# A nanobody on an HTH lysR-type domain: variants and explanations

## The covered surface

The binder covers a surface that mixes greasy and charged residues, drawn from helices, strands and loops. The target is an HTH lysR-type domain-containing protein from unclassified Acinetobacter, a family of DNA-binding transcription regulators.

Target sequence: MDRNLQFLAPLNGINEKRLRYFYTVMMFGSMRKAADILNIEQSAMSRQIQLFESELKINLFKRKGRHIIPTEAAYLVLEYFKENKNRENELFDSLT

The binder is a nanobody, which meets the target through three loops, CDR1, CDR2 and CDR3.

Starting design: QVQLQESGGGLVMTGGSLRLSCAVSGRTSSRLSPAWFRQAPGKEREFVSGMMPVSGTTYSADSVKDRFTISRDKTKNTVYLQMNSLKPEDTAVYYCAAIPGFADDADDFTELDAYWGQGTQVTVSS

Folding the sequences together gives this model.
């Protein structure tokens, strides 16, 4: 890919929609609750998380019975999300 | 390995207040789902109050929800239980519990192999 076209690609290649879905699961502690908050089917939420894991080539959650347990990688992605929101807020504050 | 150590129990008059502390070693408290349980003599251990680890949302047993508040200090790896308007019925050994997964009800602490402290005695006298 042309270097100039690579600059147009998303930084780090992280899908922002899937990152938001992941964040919602972390906030509410289950696929079902996150799906309810975002008004989508639980199976759709689970599929989006699986796609996000495949895209990043990491496991974000382990299962134990009906529960999910965040991995160390999940907490790193969560901190990345928080830092990006902080940087975004700083930009918008500077623009106003 | 996670170890929990409770402190702050003691004797208090009806209507009084106490704050329990739970020092957490070996892992930051922000990644654990913490809760408080209690056990009165001759009774089963019962849930008191818990906290979601990421959102900080709390949930409590109906008998204490307007009087007891769970909180945490991430920098000290410490979980607290603020107990106000204490009643003789609150007399019990209070236990701190934690799991590395998500928890929003008492059964999760059994199903996910929770870590438990040794307990601290709270006695509320008339």
């Amino acid at each position: 890919m042309d270097r100039n076209l690579q600059f147009l690609a998303p930084l780090n290649g992280i899908n922002e929609k899937r990152l938001r879905y992941f964040y919602t699961v972390m906030m509410f502690g289950s696929m079902r609750k996150a799906a309810d908050i975002l008004n989508i089917e639980q199976s759709a939420m689970s599929r989006q998380i699986q796609l996000f894991e495949s895209e990043l080539k990491i496991n974000l959650f382990k299962r134990k019975g009906r529960h999910i347990i965040p991995t160390e990688a999940a907490y790193l992605v969560l901190e990345y999300f928080k830092e990006n929101k902080n940087r975004e807020n700083e930009l918008f504050d500077s623009l106003t | 390995q996670v170890q929990l150590q409770e402190s702050g129990g003691g004797l208090v008059m009806t209507g009084g207040s106490l704050r329990l502390s739970c020092a957490v070693s070996g892992r930051t408290s922000s990644r654990l789902s913490p809760a408080w349980f209690r056990q009165a003599p001759g009774k089963e251990r019962e849930f008191v109050s818990g906290m979601m680890p990421v959102s900080g949302t709390t949930y409590s047993a109906d008998s204490v929800k307007d009087r007891f508040t769970i909180s945490r200090d991430k920098t000290k790896n410490t979980v607290y239980l603020q107990m106000n308007s204490l009643k003789p019925e609150d007399t019990a050994v209070y236990y701190c519990a934690a799991i590395p997964g998500f928890a929003d009800d008492a059964d999760d602490f059994t199903e996910l192999d929770a870590y438990w402290g040794q307990g601290t005695q709270v006695t509320v006298s008339s």

Numbering runs sequentially along each chain, not by an antibody scheme. On the target, M26, M27, F28, L78, I68, I69 and P70 offer hydrophobic contact, K33, K64 and R66 carry positive charge, and E72 carries negative charge beside the aromatic Y75.

Every structure, contact and outcome here is computed: a structure prediction model's interface score, not a laboratory assay, decides which variant counts as stronger. Each variant is built on the running best, which at first is the starting design. A variant predicted to be stronger replaces it; any other is set aside.

## CDR3 against the strands and basic residues

Q: Two CDR3 residues change together, F102M/D108G. How does the variant compare with the running best?

A: It is expected to be a much weaker binder. In the running best, binder F102 packs against target M26, G29, I68 and P70, while D108 forms a salt bridge with R66 and also hydrogen-bonds to and packs on H67. The model settles on no reliable placement for the variant, so its new contacts cannot be read. A likely reason is that glycine has no charge to offer R66, though M102 may share the blame.

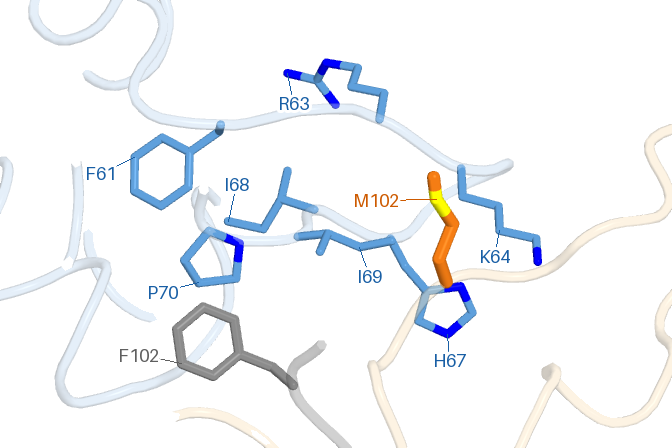
F102M, with the variant laid onto the earlier design's pose: old side chain gray, new one orange, and target residues F61, R63, K64, H67, I68, I69 and P70 blue. The close-ups each come from a single predicted structure, whose polar contacts are dashed; a bond that most other predictions lack is treated as absent in the text.

## CDR1 and CDR2 beside E72, Y75 and M27

Q: What follows from R27L/S55I, one change in CDR1 and one in CDR2?

A: Predicted affinity falls sharply. Binder R27 has only a slight contact with target E72 in the running best, and S55 packs on M27. Neither new side chain is placed with confidence. Isoleucine is larger than serine, so crowding near M27 is a possible cause, but the pair does not separate the two changes.

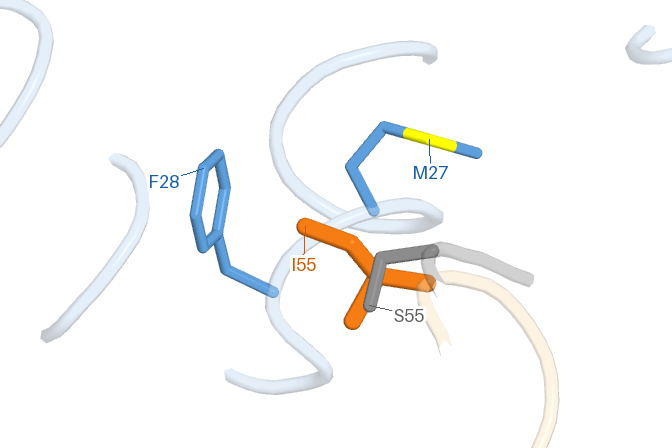
S55I, with target residues M27 and F28.

Q: The same two positions now take polar or charged residues, R27H/S55D. Does this variant do any better against the running best?

A: No, it is a far poorer predicted binder. The contacts at stake are the same: R27 lightly against E72, and S55 on M27. The predicted pose is again too uncertain to show what replaces them. Aspartate brings a charge to the hydrophobic M27, which probably suits it badly; the share due to H27 is unknown.

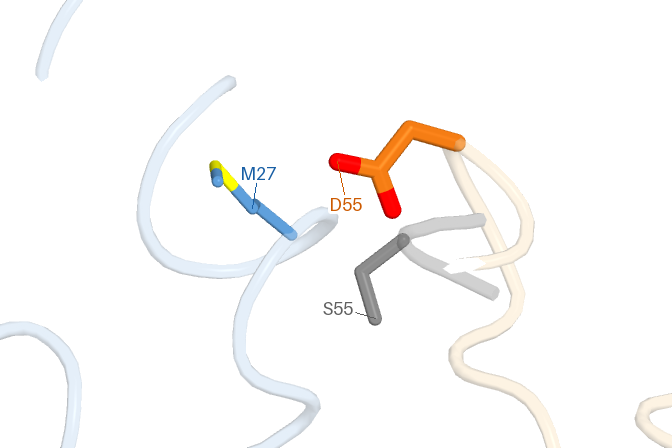
S55D, with target residue M27.

Q: R31K in CDR1 is joined by P100S in CDR3. What is the result?

A: The variant is expected to be a weaker binder, by a clear margin. Binder R31 forms a salt bridge with target E72, packs on Y75 and hydrogen-bonds to Y75 through its backbone; P100 lightly touches I69, P70 and Y75. The variant's own contacts are not reliably modelled. Lysine keeps the positive charge, so loss of charge at position 31 cannot explain the drop.

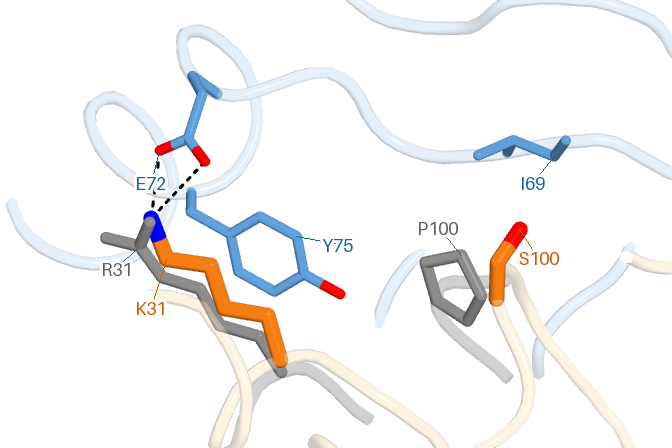
R31K and P100S, with target residues I69, E72 and Y75.

Q: What if R31K is paired with a CDR2 change instead, as R31K/S55I?

A: Predicted affinity drops a long way. R31 again stands to lose its contacts with E72 and Y75, and S55 its packing on M27, but the model gives no dependable view of either replacement. The extra bulk of isoleucine may be unwelcome beside M27, although K31 is present too and the effects cannot be split.

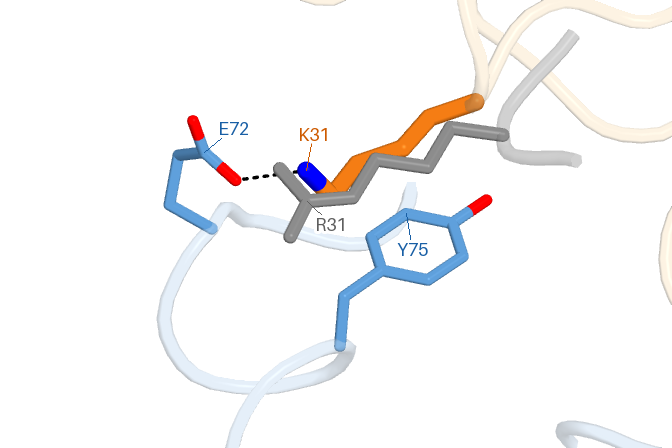
R31K, with target residues E72 and Y75.

## The hydrophobic patch and its basic neighbors

Q: V54T in CDR2 and F102W in CDR3 both alter residues facing hydrophobic parts of the target. How does V54T/F102W fare?

A: It is a much poorer predicted binder than the running best. There, V54 packs on target M26, M27 and L78, and F102 on M26, G29, I68 and P70. No trustworthy pose emerges for T54 or W102. Threonine is more polar than valine and tryptophan larger than phenylalanine, so either could disturb this hydrophobic packing.

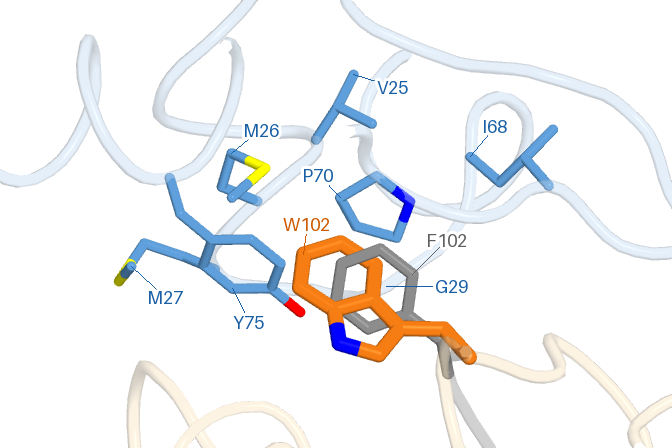
F102W, with target residues V25, M26, M27, G29, I68, P70 and Y75.

Q: Further along CDR3, D108N/L112F alters one charged and one hydrophobic residue. What happens?

A: The variant is expected to be a far weaker binder. D108 pairs with target R66 and contacts H67, while L112 packs on K64 and H67. How the new residues sit is left unresolved. Asparagine is close to aspartate in size but lacks its charge, which plausibly costs the attraction to R66; F112 may add to the loss.

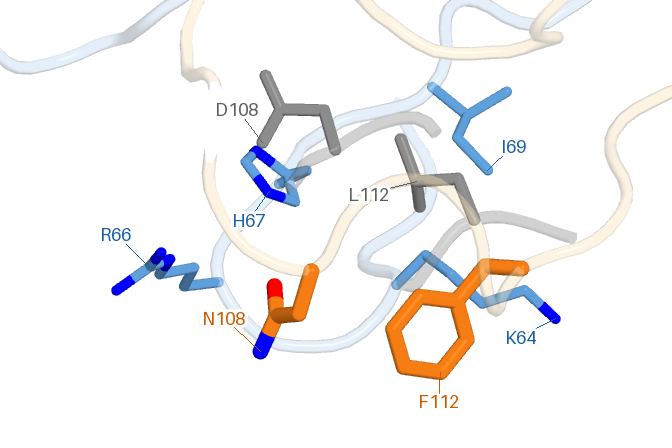
L112F and D108N, with target residues K64, R66, H67 and I69.

## The charged contacts at E72, K33 and K64

Q: R31H in CDR1 and D104S in CDR3 each alter a residue that forms a salt bridge. What does R31H/D104S do?

A: It is a better predicted binder, and becomes the running best. H31 gives up the salt bridge with target E72 but keeps its packing on Y75 and its backbone hydrogen bond there. S104 replaces a salt bridge with K33 by a hydrogen bond. Binder T28 now packs on E72. The contacts do not clearly explain a gain, since two salt bridges disappear, and the changes cannot be credited separately.

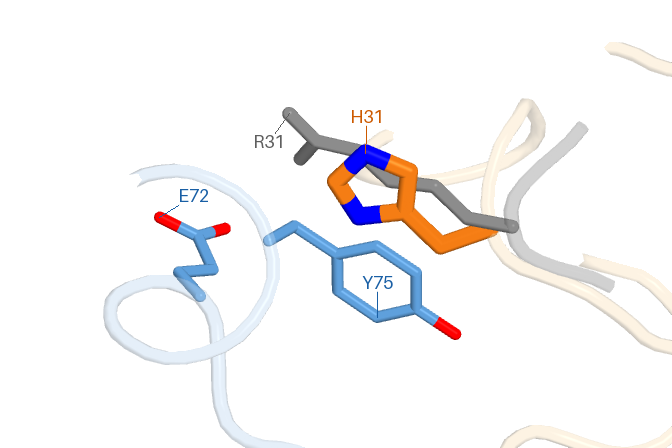
R31H, with target residues E72 and Y75.

Q: From this new running best, S104Y/L112K alters two CDR3 positions. Is the variant stronger or weaker?

A: Much weaker, according to the prediction. S104 hydrogen-bonds to target K33 and L112 packs on K64 and H67 beforehand; afterwards the modelled pose is too unsure to interpret. Lysine at 112 would put a positive charge near K64, also positive, so repulsion is a reasonable suspect. The part played by the much larger Y104 stays open.

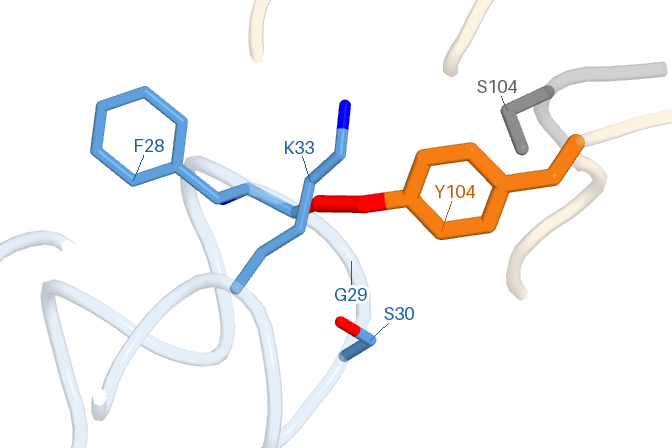
S104Y, with target residues F28, G29, S30 and K33.

Q: What does P53V/D113E do, with one change in CDR2 and one in CDR3?

A: Predicted affinity rises strongly, and this variant is the new running best. P53 only grazes target Y75, whereas V53 packs on it. E113 preserves the salt bridge that D113 makes with K64, as expected from its equal charge. Elsewhere, R27 gains a salt bridge with E72 and H31 a hydrogen bond to it, while T28 loses its packing on E72 and H31 its backbone bond to Y75. The fuller contacts with Y75 and E72 may account for the gain, but neither change can claim it alone.

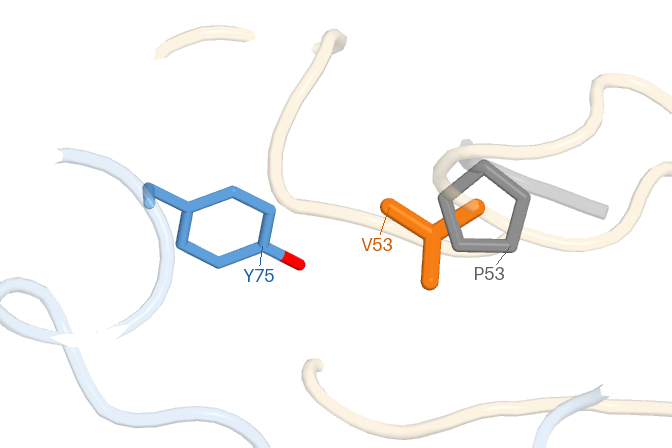
P53V, with target residue Y75.

## CDR2 at M26, M27 and L78

Q: S30G in CDR1 accompanies V54T in CDR2. How does S30G/V54T compare?

A: It is expected to be a far weaker binder than the running best. S30 touches target Y75 only lightly, while V54 packs on M26, M27 and L78. The new arrangement cannot be read with confidence. Threonine's added polarity may fit this hydrophobic group poorly, though G30 is not ruled out as a contributor.

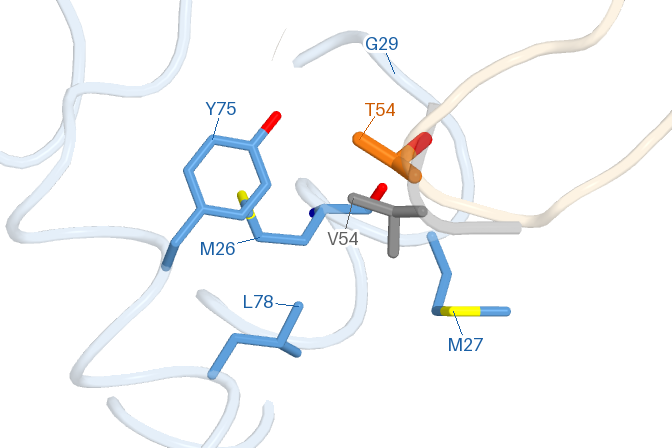
V54T, with the variant laid onto the earlier design's pose and target residues M26, M27, G29, Y75 and L78.

Q: Position 54 now takes asparagine, alongside a CDR3 change, in V54N/G101R. What is the outcome?

A: Predicted affinity falls by a large amount. V54 has the same three hydrophobic partners, and G101 lightly touches target I68, I69 and P70. Neither N54 nor R101 has a well-defined modelled position. Both bring polarity to hydrophobic surroundings, a plausible cause that the pair leaves undivided.

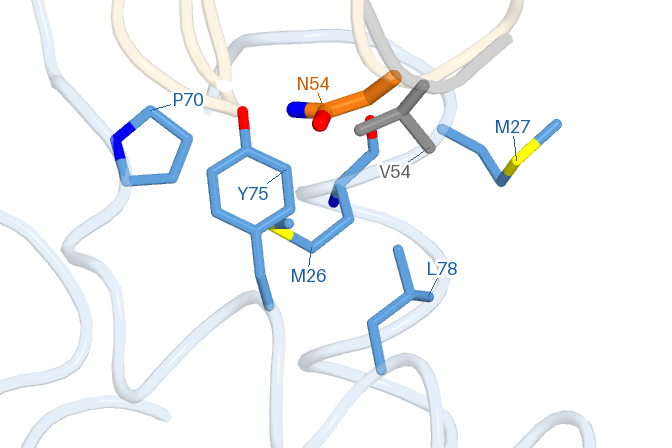
V54N, with the variant laid onto the earlier design's pose and target residues M26, M27, P70, Y75 and L78.

## CDR3, with its neighbors in CDR1 and CDR2

Q: In S104G/E111M, both changes lie in CDR3. What do they do?

A: The variant is a far poorer predicted binder. S104, by now only lightly touching target K33, gives way to G104, which has no lasting contact. E111 has a salt bridge with R66 and a hydrogen bond to H67; M111 keeps only packing on H67. The loss of charge opposite R66 is the likeliest reason. Salt bridges from R27 to E72 and from E113 to K64 vanish too, as does P100's packing on I69, while D108 gains a hydrogen bond to H67.

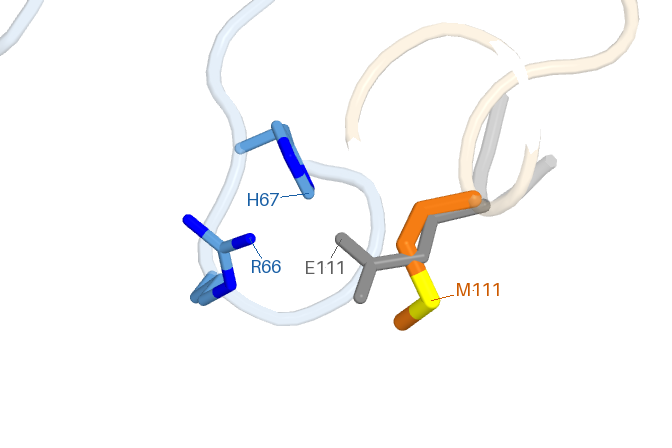
E111M, with target residues R66 and H67.

Q: How does T28G/P100A, which trims one side chain in CDR1 and another in CDR3, perform?

A: It is expected to be a much weaker binder. T28 has no steady target contact before or after the change. P100 packs on target I69, and the smaller A100 only brushes it. Contacts away from the changes also go: R27 and H31 lose their bonds to E72, and V53 its packing on Y75. The reduced contact with I69 may matter, but it hardly explains so wide a loss.

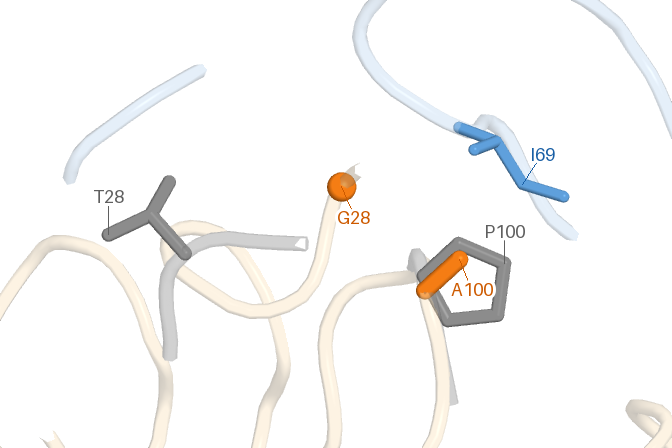
P100A and T28G, with target residue I69.

Q: Would S104T/L112F suit the target, given that both new CDR3 side chains are larger?

A: Predicted affinity falls heavily. T104 still makes only slight contact, with target K33 and now F28. L112 packs on K64, H67 and I69, but F112 holds no steady contact at all. Phenylalanine's bulk may not be accommodated there. The R27 salt bridge with E72 and V53's packing on Y75 are lost as well.

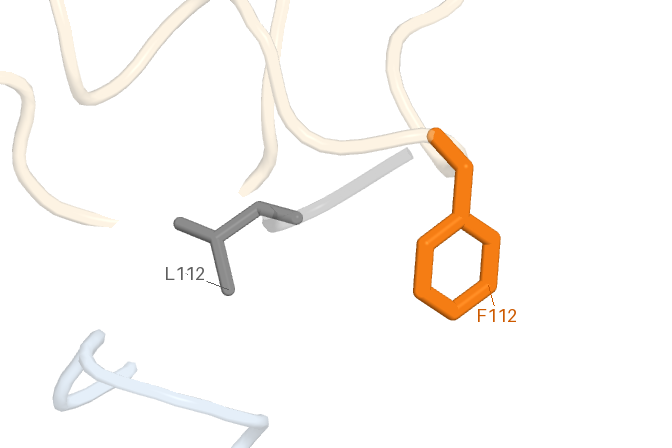
L112F, with the old binder laid onto the new pose; no target residue is close enough to be drawn.

Q: S55T in CDR2 and F102W in CDR3 come together as S55T/F102W. What is the effect?

A: This is a far poorer predicted binder than the running best. S55 packs on target M27, and F102 on M26, G29, F61, I68 and P70. The model offers no firm placement for either new residue. Both are larger than what they replace, so crowding could be the cause, without showing which one does more harm.

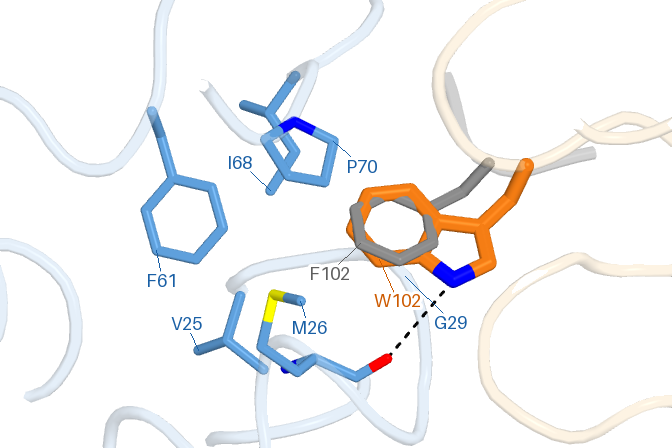
F102W, with target residues V25, M26, G29, F61, I68 and P70.

Q: R27L/V53T changes one residue in CDR1 and one in CDR2. Where does it land?

A: The variant is expected to be a weaker binder, plainly so. R27's salt bridge with target E72 has no substitute, since L27 makes no steady contact, and V53's packing on Y75 shrinks to a light touch with T53. H31 regains a backbone hydrogen bond to Y75. Leucine's lack of charge opposite E72 is a sensible explanation, with T53 perhaps contributing.

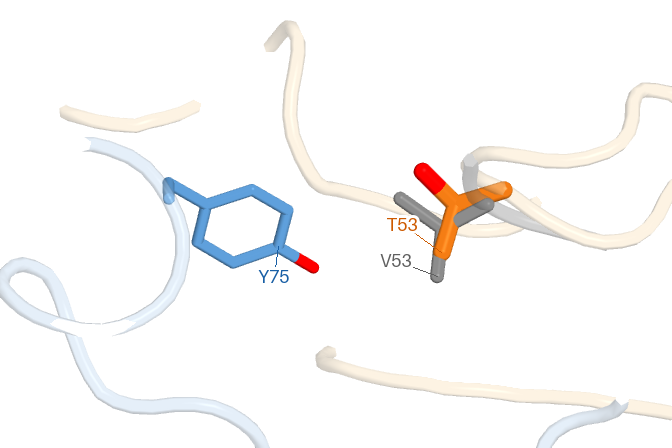
V53T, with target residue Y75.

Q: Finally, F102Y/L112W swaps two hydrophobic CDR3 residues for other aromatic ones. How does it compare?

A: Predicted affinity falls far below that of the running best. F102 packs on target M26, G29, F61, I68 and P70, and L112 on K64, H67 and I69. The replacements cannot be located reliably. Tyrosine adds a polar group among hydrophobic partners and tryptophan adds bulk, so either might be at fault.

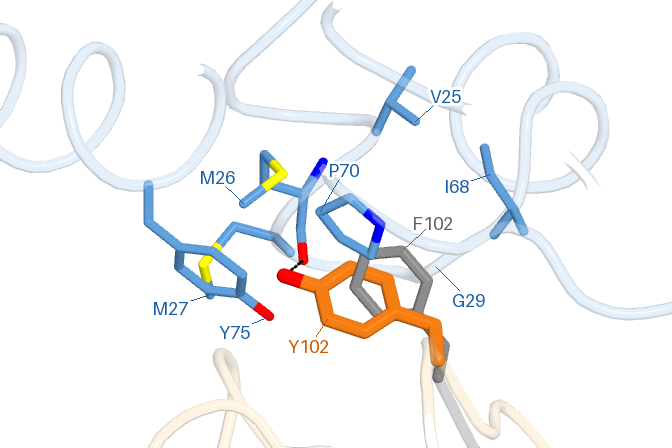
F102Y, with target residues V25, M26, M27, G29, I68, P70 and Y75.

## The whole interface

The overall best is the starting design with R31H, D104S, P53V and D113E. It is predicted to be a far stronger binder than the start.

Final design: QVQLQESGGGLVMTGGSLRLSCAVSGRTSSHLSPAWFRQAPGKEREFVSGMMVVSGTTYSADSVKDRFTISRDKTKNTVYLQMNSLKPEDTAVYYCAAIPGFASDADDFTELEAYWGQGTQVTVSS

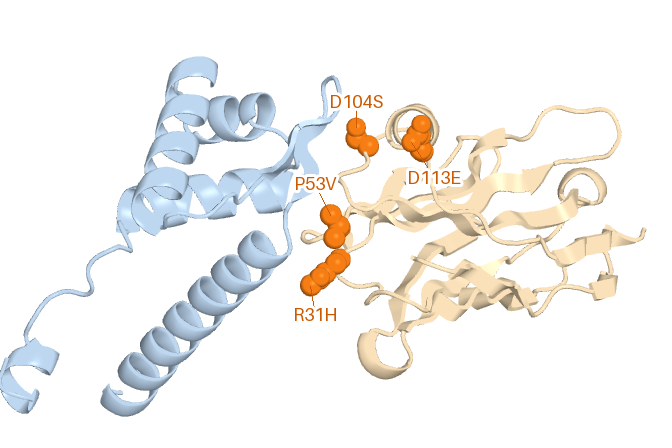
The whole final complex, with the target pale blue, the binder pale orange, and the side chains that differ from the start shown as orange spheres.

## What this target wants from a binder

The predictions favor a hydrophobic core flanked by matched charges. At the core, F102 meets M26, G29, F61, I68 and P70, and V54 meets M26, M27 and L78. Every replacement tried at either position, whether methionine, tryptophan or tyrosine at 102, or threonine or asparagine at 54, belongs to a much weaker variant, always with a partner change. Keeping phenylalanine and valine is the safer choice. Leucine at 112 and small serine at 55 look similarly worth keeping, with the same doubt.

Around the core, negative side chains suit the target's basic residues: D108 and E111 face R66, and E113 faces K64. Removing the charge at 108 or 111 accompanies large predicted losses, while aspartate and glutamate both pair with K64 from position 113. On the other side, R27 answers E72, and V53 and H31 pack on Y75.

Not every salt bridge is essential, since the variant that gives up those at 31 and 104 is predicted to be stronger. Position 104 is harder to read: serine is in the best design, and tyrosine, glycine and threonine appear only in weaker variants, each beside another suspect change. What the predictions advise against is polarity at 54, added bulk at 55 or 112, and loss of negative charge opposite R66.